Residue replacements in a minibinder for a Myb-like protein

The target is a Myb-like domain-containing protein from Aphanomyces invadans.

Target sequence: MSEQDEAIRRKKTAFRFSVSADIDLLKEVVMIAPFEAAYGQTGAGWEGICEHMRVSHGDTLTTASCRKRFDDLYSAFKKATLKALRASGTEEEYQERDQLLQGISDMVL

Starting binder: NEEEVEEIIEELREALRYLRELYERLREAARGDNERKEEIRREMQEFYEDNPPFREAEKILKEKGIDPEKVRIIKRLLFKIQVFVRN

Co-folded model of the target and the binder:
Amino acid sequence: MSEQDEAIRRKKTAFRFSVSADIDLLKEVVMIAPFEAAYGQTGAGWEGICEHMRVSHGDTLTTASCRKRFDDLYSAFKKATLKALRASGTEEEYQERDQLLQGISDMVL
Amino acid sequence: NEEEVEEIIEELREALRYLRELYERLREAARGDNERKEEIRREMQEFYEDNPPFREAEKILKEKGIDPEKVRIIKRLLFKIQVFVRN
């Protein structure tokens, strides 16, 4: 395997959400609250969330990936299938992620 | 005492507005300026510890006969405030 192939693989290794990164994303969702934005301004909220995430997690994050991860987390929470979104994390981090999703669900309802 | 509950709700809304402002300053700080970021985090924690509406809100939630709608509002506000403080 050439050195160029390894570099390409490393470049293509996109950001992968750990439970810690999921927690940071969910905190940003609570803080910026894109679902509370004025009609038509939800996208700006998500751009702000991704910008904040990049500060802590690097420039490979995109607004689309942050939004998709939130949708996946929230959908899995609503279906009680959140364990299917296993990521590297401690039991305490999994508990915090669950608590954040529960609080977000209460706000949206 | 419904007048006290409404007053606490308004105080929690004001507190949340202030914490959002501090959070925006935290996120605007330069990436390498960790001293400024830690100072802002410390200010958020001190604000939470030094301001009685948070403890008064928790006391109100333990009382019986409170309007369930207002209980939900207080719980939502406290949830948001704790997320800012624990950032």

All structures here are computed, and every verdict on binding is a prediction drawn from a modeled interface, not a measurement.

Round 1. What does p.Glu24Ala + p.Phe84Trp do to the starting binder, our first parent? Prediction: the variant is a poorer predicted binder. In the binder's first helix, Ala24 gives up a marginal contact with target His52. In its fourth helix, Trp84 keeps phenylalanine's contact with target Met31 and also reaches Glu28. The larger ring touches more of the target, yet the pair brings no benefit.

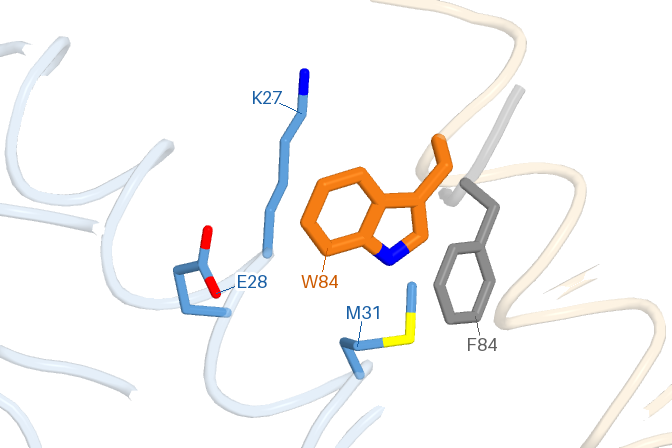
The site of p.Phe84Trp with target Lys27, Glu28 and Met31; old side chains are gray, new ones orange and target residues blue. Throughout, dashed lines are the polar contacts of just the one model drawn; the text follows the consensus of the predictions, so the two can differ.

Round 2. How does the first helix take p.Arg20Leu + p.Glu24Phe? Prediction: this is expected to be a much weaker binder. The parent's Arg20 hydrogen-bonds to the backbone of target Met31, which a leucine side chain cannot do, and Phe24 puts a bulky ring near target His52. The variant cannot be placed reliably on the target, so its contacts are unknown.

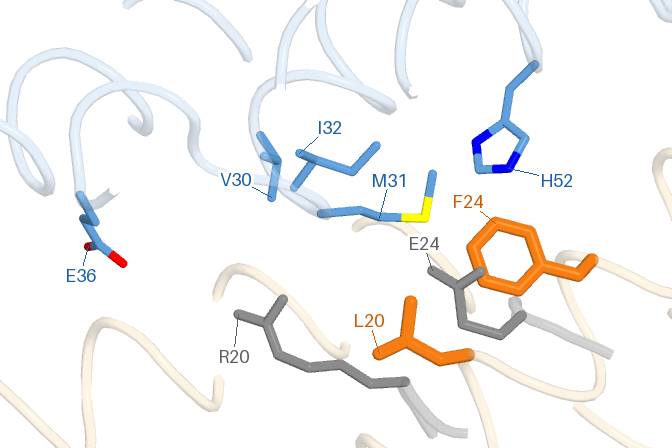
The replacements p.Arg20Leu + p.Glu24Phe near target Met31, Glu36 and His52.

Round 3. What follows from p.Arg27Met + p.Arg72Lys? Prediction: the result is a better predicted binder and becomes the parent. Binder Arg27 had a salt bridge to target Glu28 and a hydrogen bond to the His52 backbone. Met27 gives up both, but still lies against His52 and adds target Val55. Position 72 makes no lasting contact either way, so a flexible, nonpolar side chain beside Val55 is the likelier explanation, though it is not tested alone.

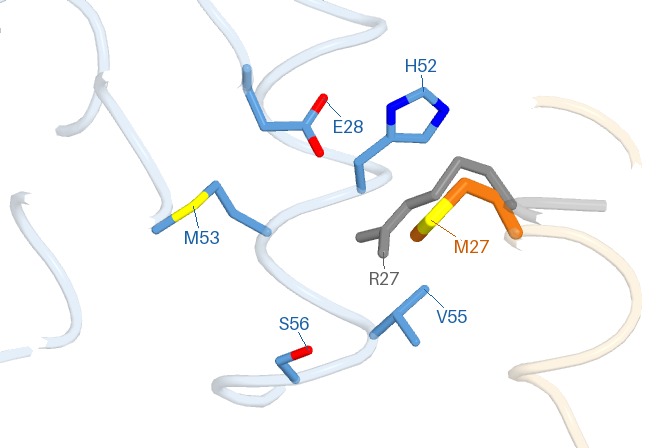
The site of p.Arg27Met with target Glu28, His52 and Val55.

Round 4. Where does p.Tyr23Phe + p.Arg31Ser take us? Prediction: the predicted effect is strongly negative. Without its hydroxyl, the binder's ring at 23 cannot hydrogen-bond to target Glu28, although it still meets Met31 and now His52. Short, neutral Ser31 loses arginine's salt bridge to target Glu51. The first helix thus lets go of acidic partners at both positions, a plausible cause.

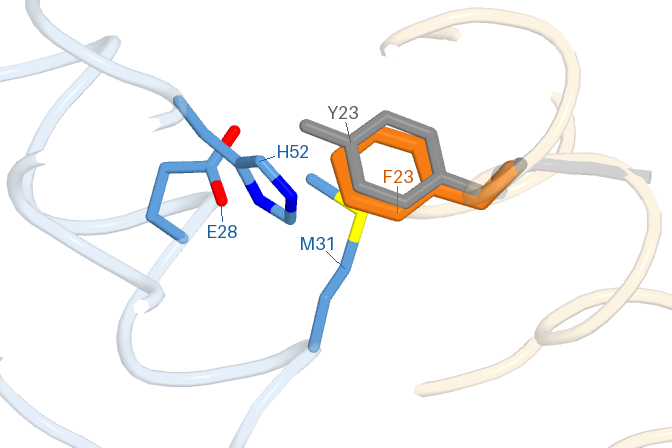
The site of p.Tyr23Phe with target Glu28, Met31 and His52.

Round 5. And if the fourth helix receives p.Phe79Met + p.Arg86Ser? Prediction: we expect a weaker binder. The parent's Phe79 sits among target Val30, Leu100, Gly103 and Met107, a nonpolar patch where glycine leaves room for a flat ring. Met79 misses Leu100 and may fill the space less well. Binder position 86 only grazes target Lys27, before and after.

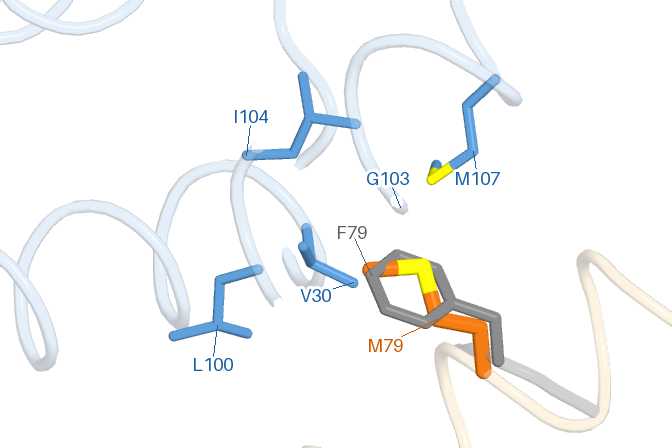
The site of p.Phe79Met with target Val30, Leu100, Gly103 and Met107.

Round 6. What should we expect of p.Tyr23Phe + p.Arg76Tyr? Prediction: a poorer predicted binder results. Binder Tyr76 keeps the contact with target Met107 and adds a hydrogen bond to Glu36, while binder Lys80 gains target Val30. Phe23, however, again lacks the bond to target Glu28. Its presence in both this round and round 4 suggests that the hydroxyl matters.

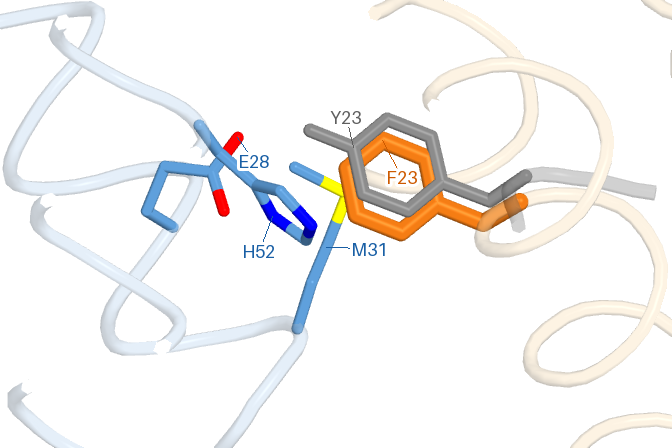
The replacement p.Tyr23Phe beside target Glu28, Met31 and His52.

Round 7. How does p.Met27Arg + p.Phe79Tyr compare with the parent? Prediction: it is a far poorer predicted binder, and no dependable bound arrangement emerges. Restoring Arg27 probably forfeits the contact with target Val55, but the starting binder formed a modeled interface with that arginine. Suspicion therefore also falls on Tyr79, whose hydroxyl may be hard to bury near target Leu100.

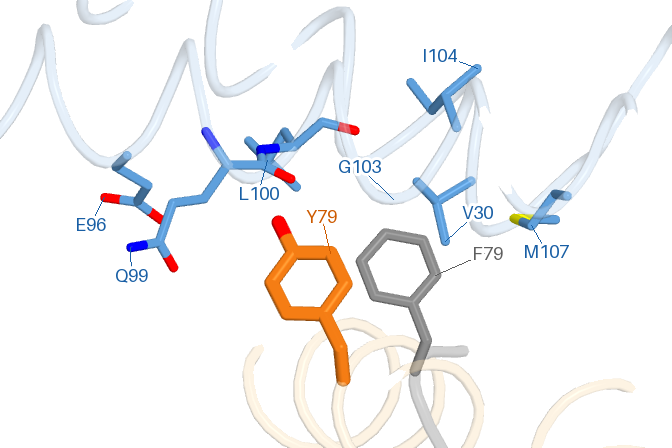
The site of p.Phe79Tyr with target Val30, Gln99, Leu100, Gly103 and Met107.

Round 8. What comes of p.Phe79Trp + p.Val83Leu? Prediction: the effect on predicted binding is sharply negative. In the parent, Phe79 and Val83 lie a helical turn apart and share target Val30, with Val83 also touching target Lys27 and Met31. Enlarging both may crowd this face, though the variant's placement is too uncertain to show it.

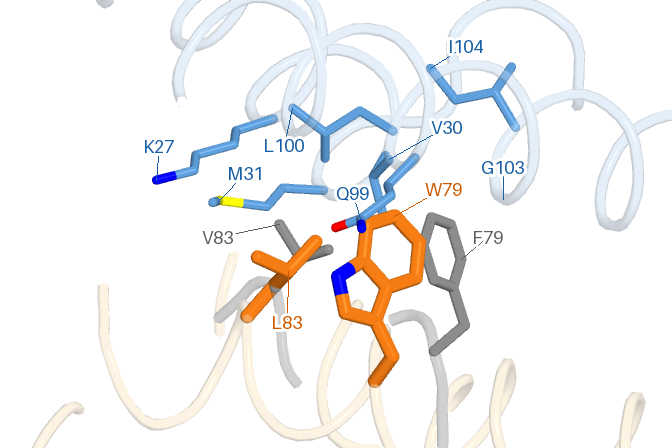
The replacements p.Phe79Trp + p.Val83Leu with target Lys27, Val30, Met31 and Gly103.

Round 9. What happens with p.Lys80Leu + p.Asn87Gln? Prediction: the variant is expected to bind more weakly. Binder Leu80 meets target Val30 and Met31, but loses lysine's salt bridge to Glu36 and its contact with Met107. The binder shifts: its Val83 leaves target Val30, and terminal Gln87 only brushes target Lys27, where asparagine rested on Met31. The lost charge pair may have held the helix in position.

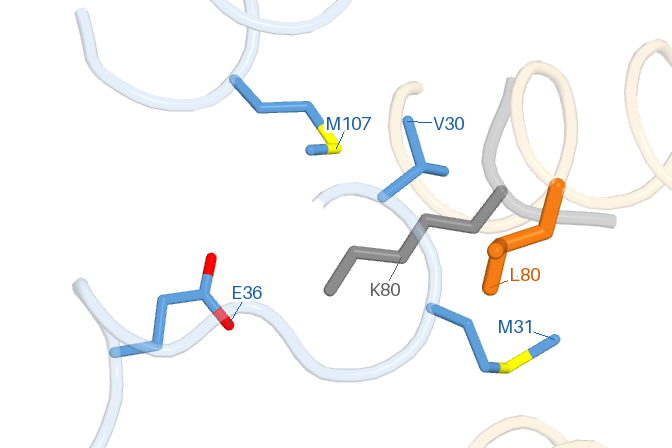
The site of p.Lys80Leu with target Val30, Met31, Glu36 and Met107.

Round 10. How does the binder fare with p.Met27Tyr + p.Asn87Asp? Prediction: the predicted effect is negative. Binder Tyr27 keeps target His52 but loses Val55, perhaps because a rigid ring cannot bend as methionine does. Charged Asp87 leaves target Met31 for a faint contact with Lys27. A new contact between binder Tyr23 and target His52 apparently does not compensate.

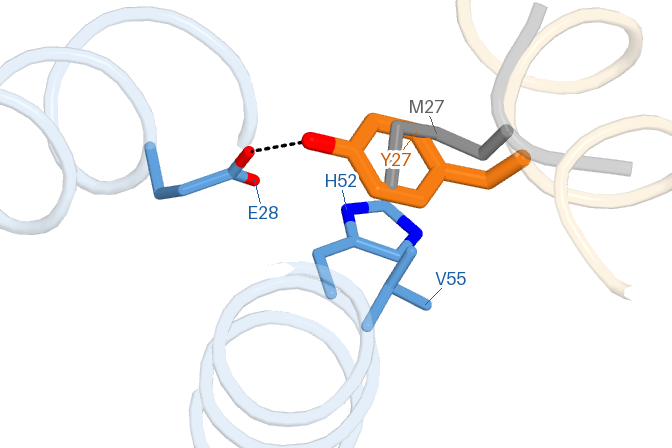
The site of p.Met27Tyr with target Glu28, His52 and Val55.

Round 11. What is the effect of p.Arg31Glu + p.Lys72Tyr? Prediction: this is a poorer predicted binder. Binder Tyr72 hydrogen-bonds to the backbone of target Asp106 and Met107 and nestles against Met107 and Leu109. Binder Glu24, Arg76 and Lys80 gain contacts too. But Glu31 swaps the salt bridge to target Glu51 for a like charge, which may outweigh all these gains, in keeping with round 4.

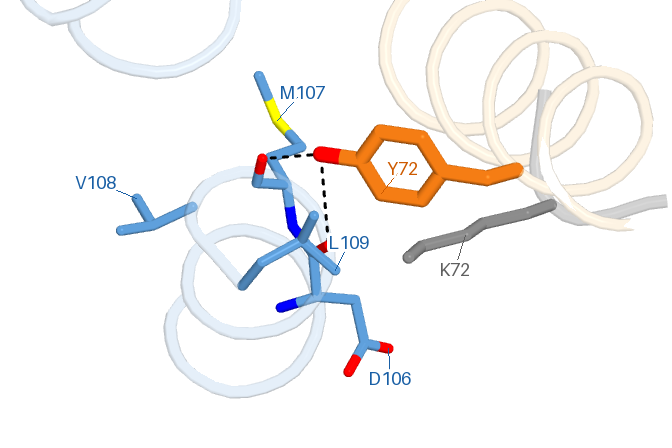
The site of p.Lys72Tyr with target Asp106, Met107 and Leu109.

Round 12. What about p.Met27Ser + p.Ala30Val in the first helix? Prediction: a weaker binder is expected. Small, polar Ser27 holds neither target His52 nor Val55. Binder Val30, though larger than alanine, does not keep even its slight contact with target Val55. Leaving that nonpolar side chain less covered is a likely cost.

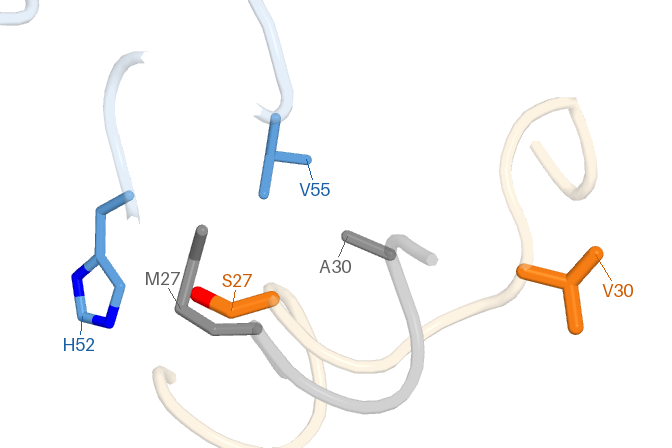
The replacements p.Met27Ser + p.Ala30Val with target His52 and Val55.

Round 13. What does p.Phe84Tyr + p.Asn87Gln do at the binder's C-terminal end? Prediction: it is expected to be a stronger binder, and it becomes the parent. Both new side chains rest against target Met31, as the old ones did, so local contacts explain little. Elsewhere, binder Tyr23 gains target His52, Glu24 hydrogen-bonds to that histidine, and Lys72 bonds to the backbone of target Leu109. The whole binder may sit better, but neither replacement can be credited alone.

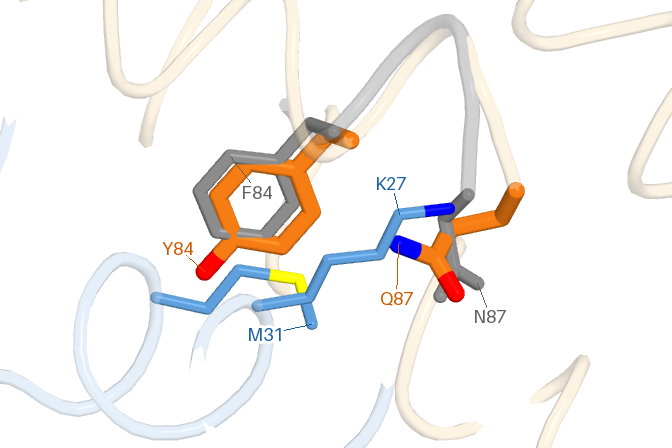
The replacements p.Phe84Tyr + p.Asn87Gln with target Lys27 and Met31.

Round 14. How does this parent respond to p.Phe79Leu + p.Tyr84Arg? Prediction: the variant is a much poorer predicted binder. Binder Leu79 misses target Leu100, as methionine did. Arg84 stays on target Met31 and forms a salt bridge to Glu28, but binder Gln87 slips off Met31. The new charge pair seems a poor exchange for aromatic rings on a nonpolar surface.

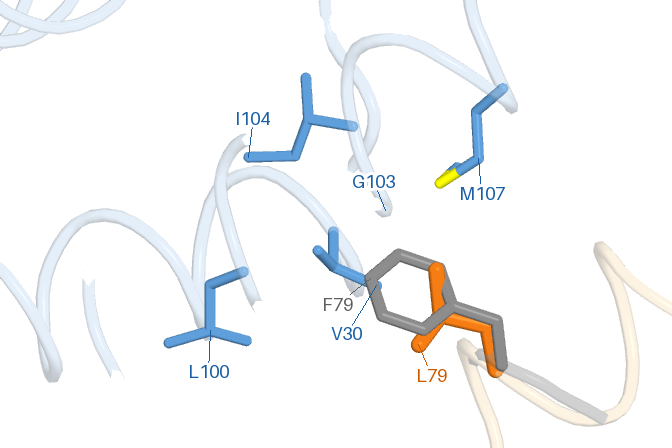
The site of p.Phe79Leu with target Val30, Leu100, Gly103 and Met107.

Round 15. What do you expect from p.Glu2Asn + p.Lys80Arg? Prediction: the predicted effect is positive, and both replacements pass into the parent. Binder Arg80 retains lysine's contacts with target Val30, Met107 and Glu36, and adds hydrogen bonds to the backbone of Val30 and Met31, as its broad guanidinium group allows. Binder Tyr84 now bonds to the target backbone at Met31, and Arg76 at Asp106 and Leu109, while Lys72 releases Leu109. Position 2 stays off the interface, making Arg80 the likelier contributor.

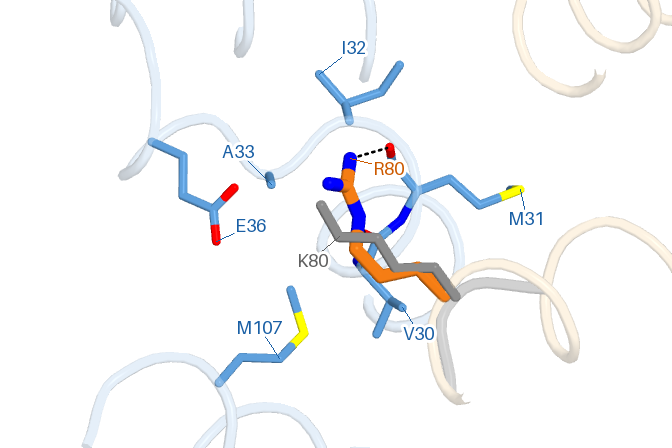
The site of p.Lys80Arg with target Val30, Met31, Glu36 and Met107.

Round 16. Where does p.Glu24Phe + p.Arg80Met leave the binder? Prediction: we expect a far weaker binder, with no trustworthy position on the target. Phe24 cannot make glutamate's hydrogen bond to target His52. Met80 can supply neither the salt bridge to target Glu36 nor arginine's backbone bonds. Either loss could matter, as rounds 2 and 9 also suggest.

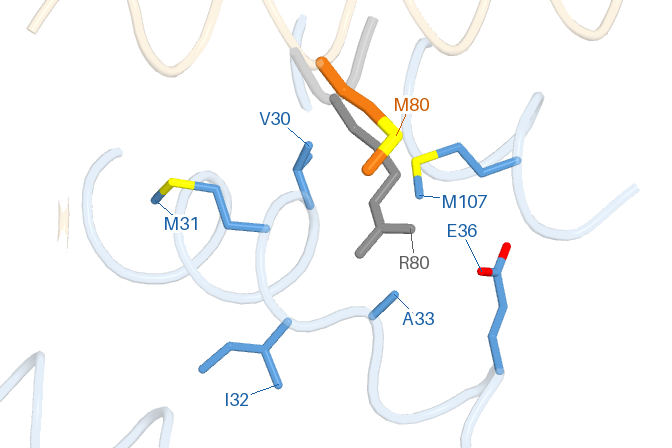
The site of p.Arg80Met with target Val30, Met31, Glu36 and Met107.

Round 17. What does p.Glu58Met + p.Arg76Lys bring? Prediction: predicted binding is about the same, and the parent stays. Binder Lys76 keeps target Met107 and trades the backbone bonds to Asp106 and Leu109 for a salt bridge to Glu36, apparently an even exchange. Position 58, in the binder's third helix, has no regular target partner either way.

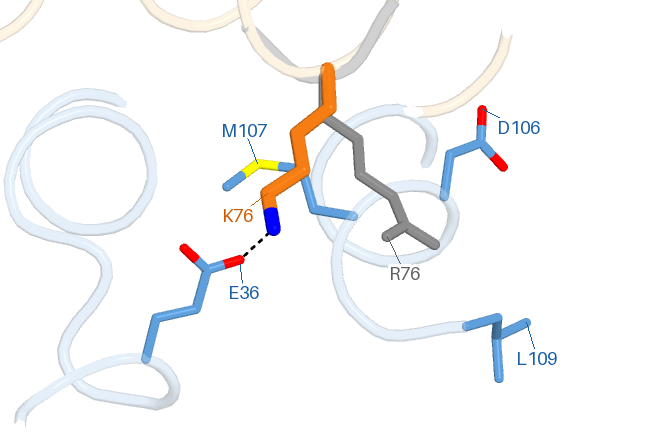
The site of p.Arg76Lys with target Glu36, Asp106, Met107 and Leu109.

Round 18. How about the charge reversals p.Glu7Arg + p.Glu10Arg? Prediction: the predicted effect is roughly neutral, so neither is kept. Both positions lie early in the binder's first helix and make no sustained target contact, before or after. Added positive charge this far from the interface seems to matter little.

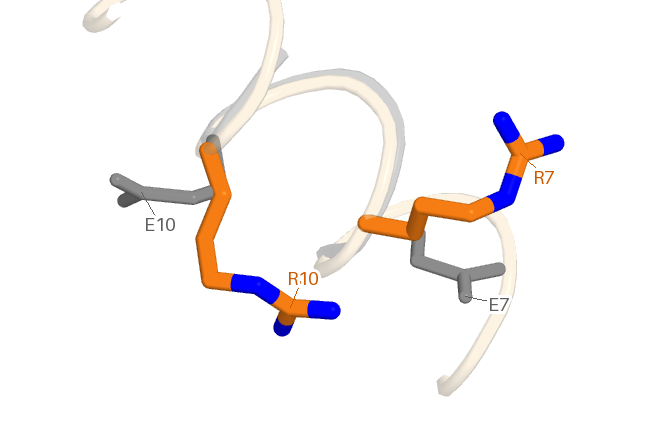
The replacements p.Glu7Arg + p.Glu10Arg, with no target residue near enough to draw.

Round 19. What results from p.Leu19Met + p.Arg76Lys? Prediction: expected binding is essentially unchanged, and the parent is retained. Binder position 19 has no persistent target contact with either side chain. Lys76 again exchanges its backbone bonds for a salt bridge to target Glu36 while keeping Met107, suggesting that either basic residue serves here.

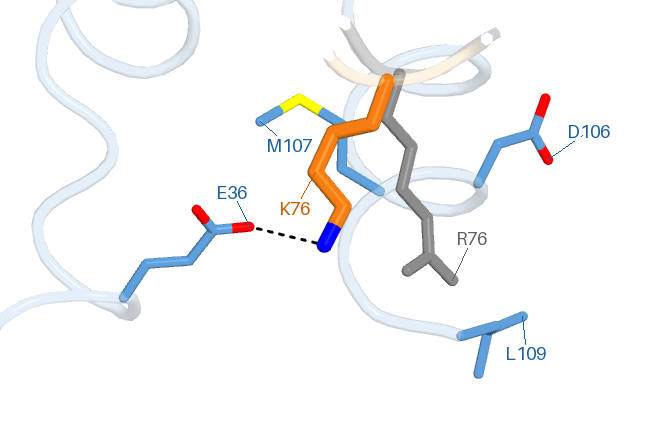
The replacement p.Arg76Lys beside target Glu36, Asp106, Met107 and Leu109.

The best design comes from round 15 and carries p.Glu2Asn + p.Arg27Met + p.Arg72Lys + p.Lys80Arg + p.Phe84Tyr + p.Asn87Gln. It is a far better predicted binder than the start, and its interface is modeled with confidence.

Final binder: NNEEVEEIIEELREALRYLRELYERLMEAARGDNERKEEIRREMQEFYEDNPPFREAEKILKEKGIDPEKVKIIKRLLFRIQVYVRQ

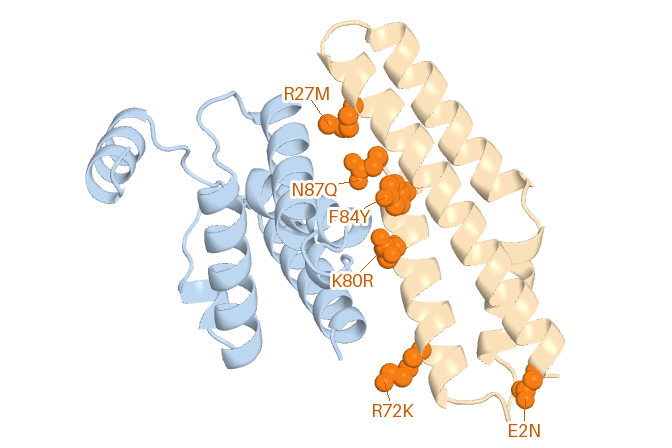
The whole final complex, with the target pale blue, the binder pale orange and side chains that differ from the start as orange spheres.

So what does this target want? Because replacements come in pairs, the preferences at single positions are inferences. On the binder's first helix, the predictions favor Tyr23 with its hydroxyl toward target Glu28, polar Glu24 beside His52, flexible Met27 over His52 and Val55, and basic Arg31 opposite Glu51.

On the fourth helix, they favor Phe79 against target Val30, Gly103 and Met107; its earlier contact with Leu100 is absent from the final model, so that contact may not be what sets phenylalanine apart. They also favor compact Val83, arginine or lysine at 76, and Arg80 joining target Glu36 to the backbone at Val30 and Met31. Tyr84 and terminal Gln87 complete the cover of target Met31.

The predictions weigh against changing Phe79, putting nonpolar residues at 24 or 80, or removing the hydroxyl at 23 or the positive charge at 31. New contacts elsewhere do not appear to repay those losses.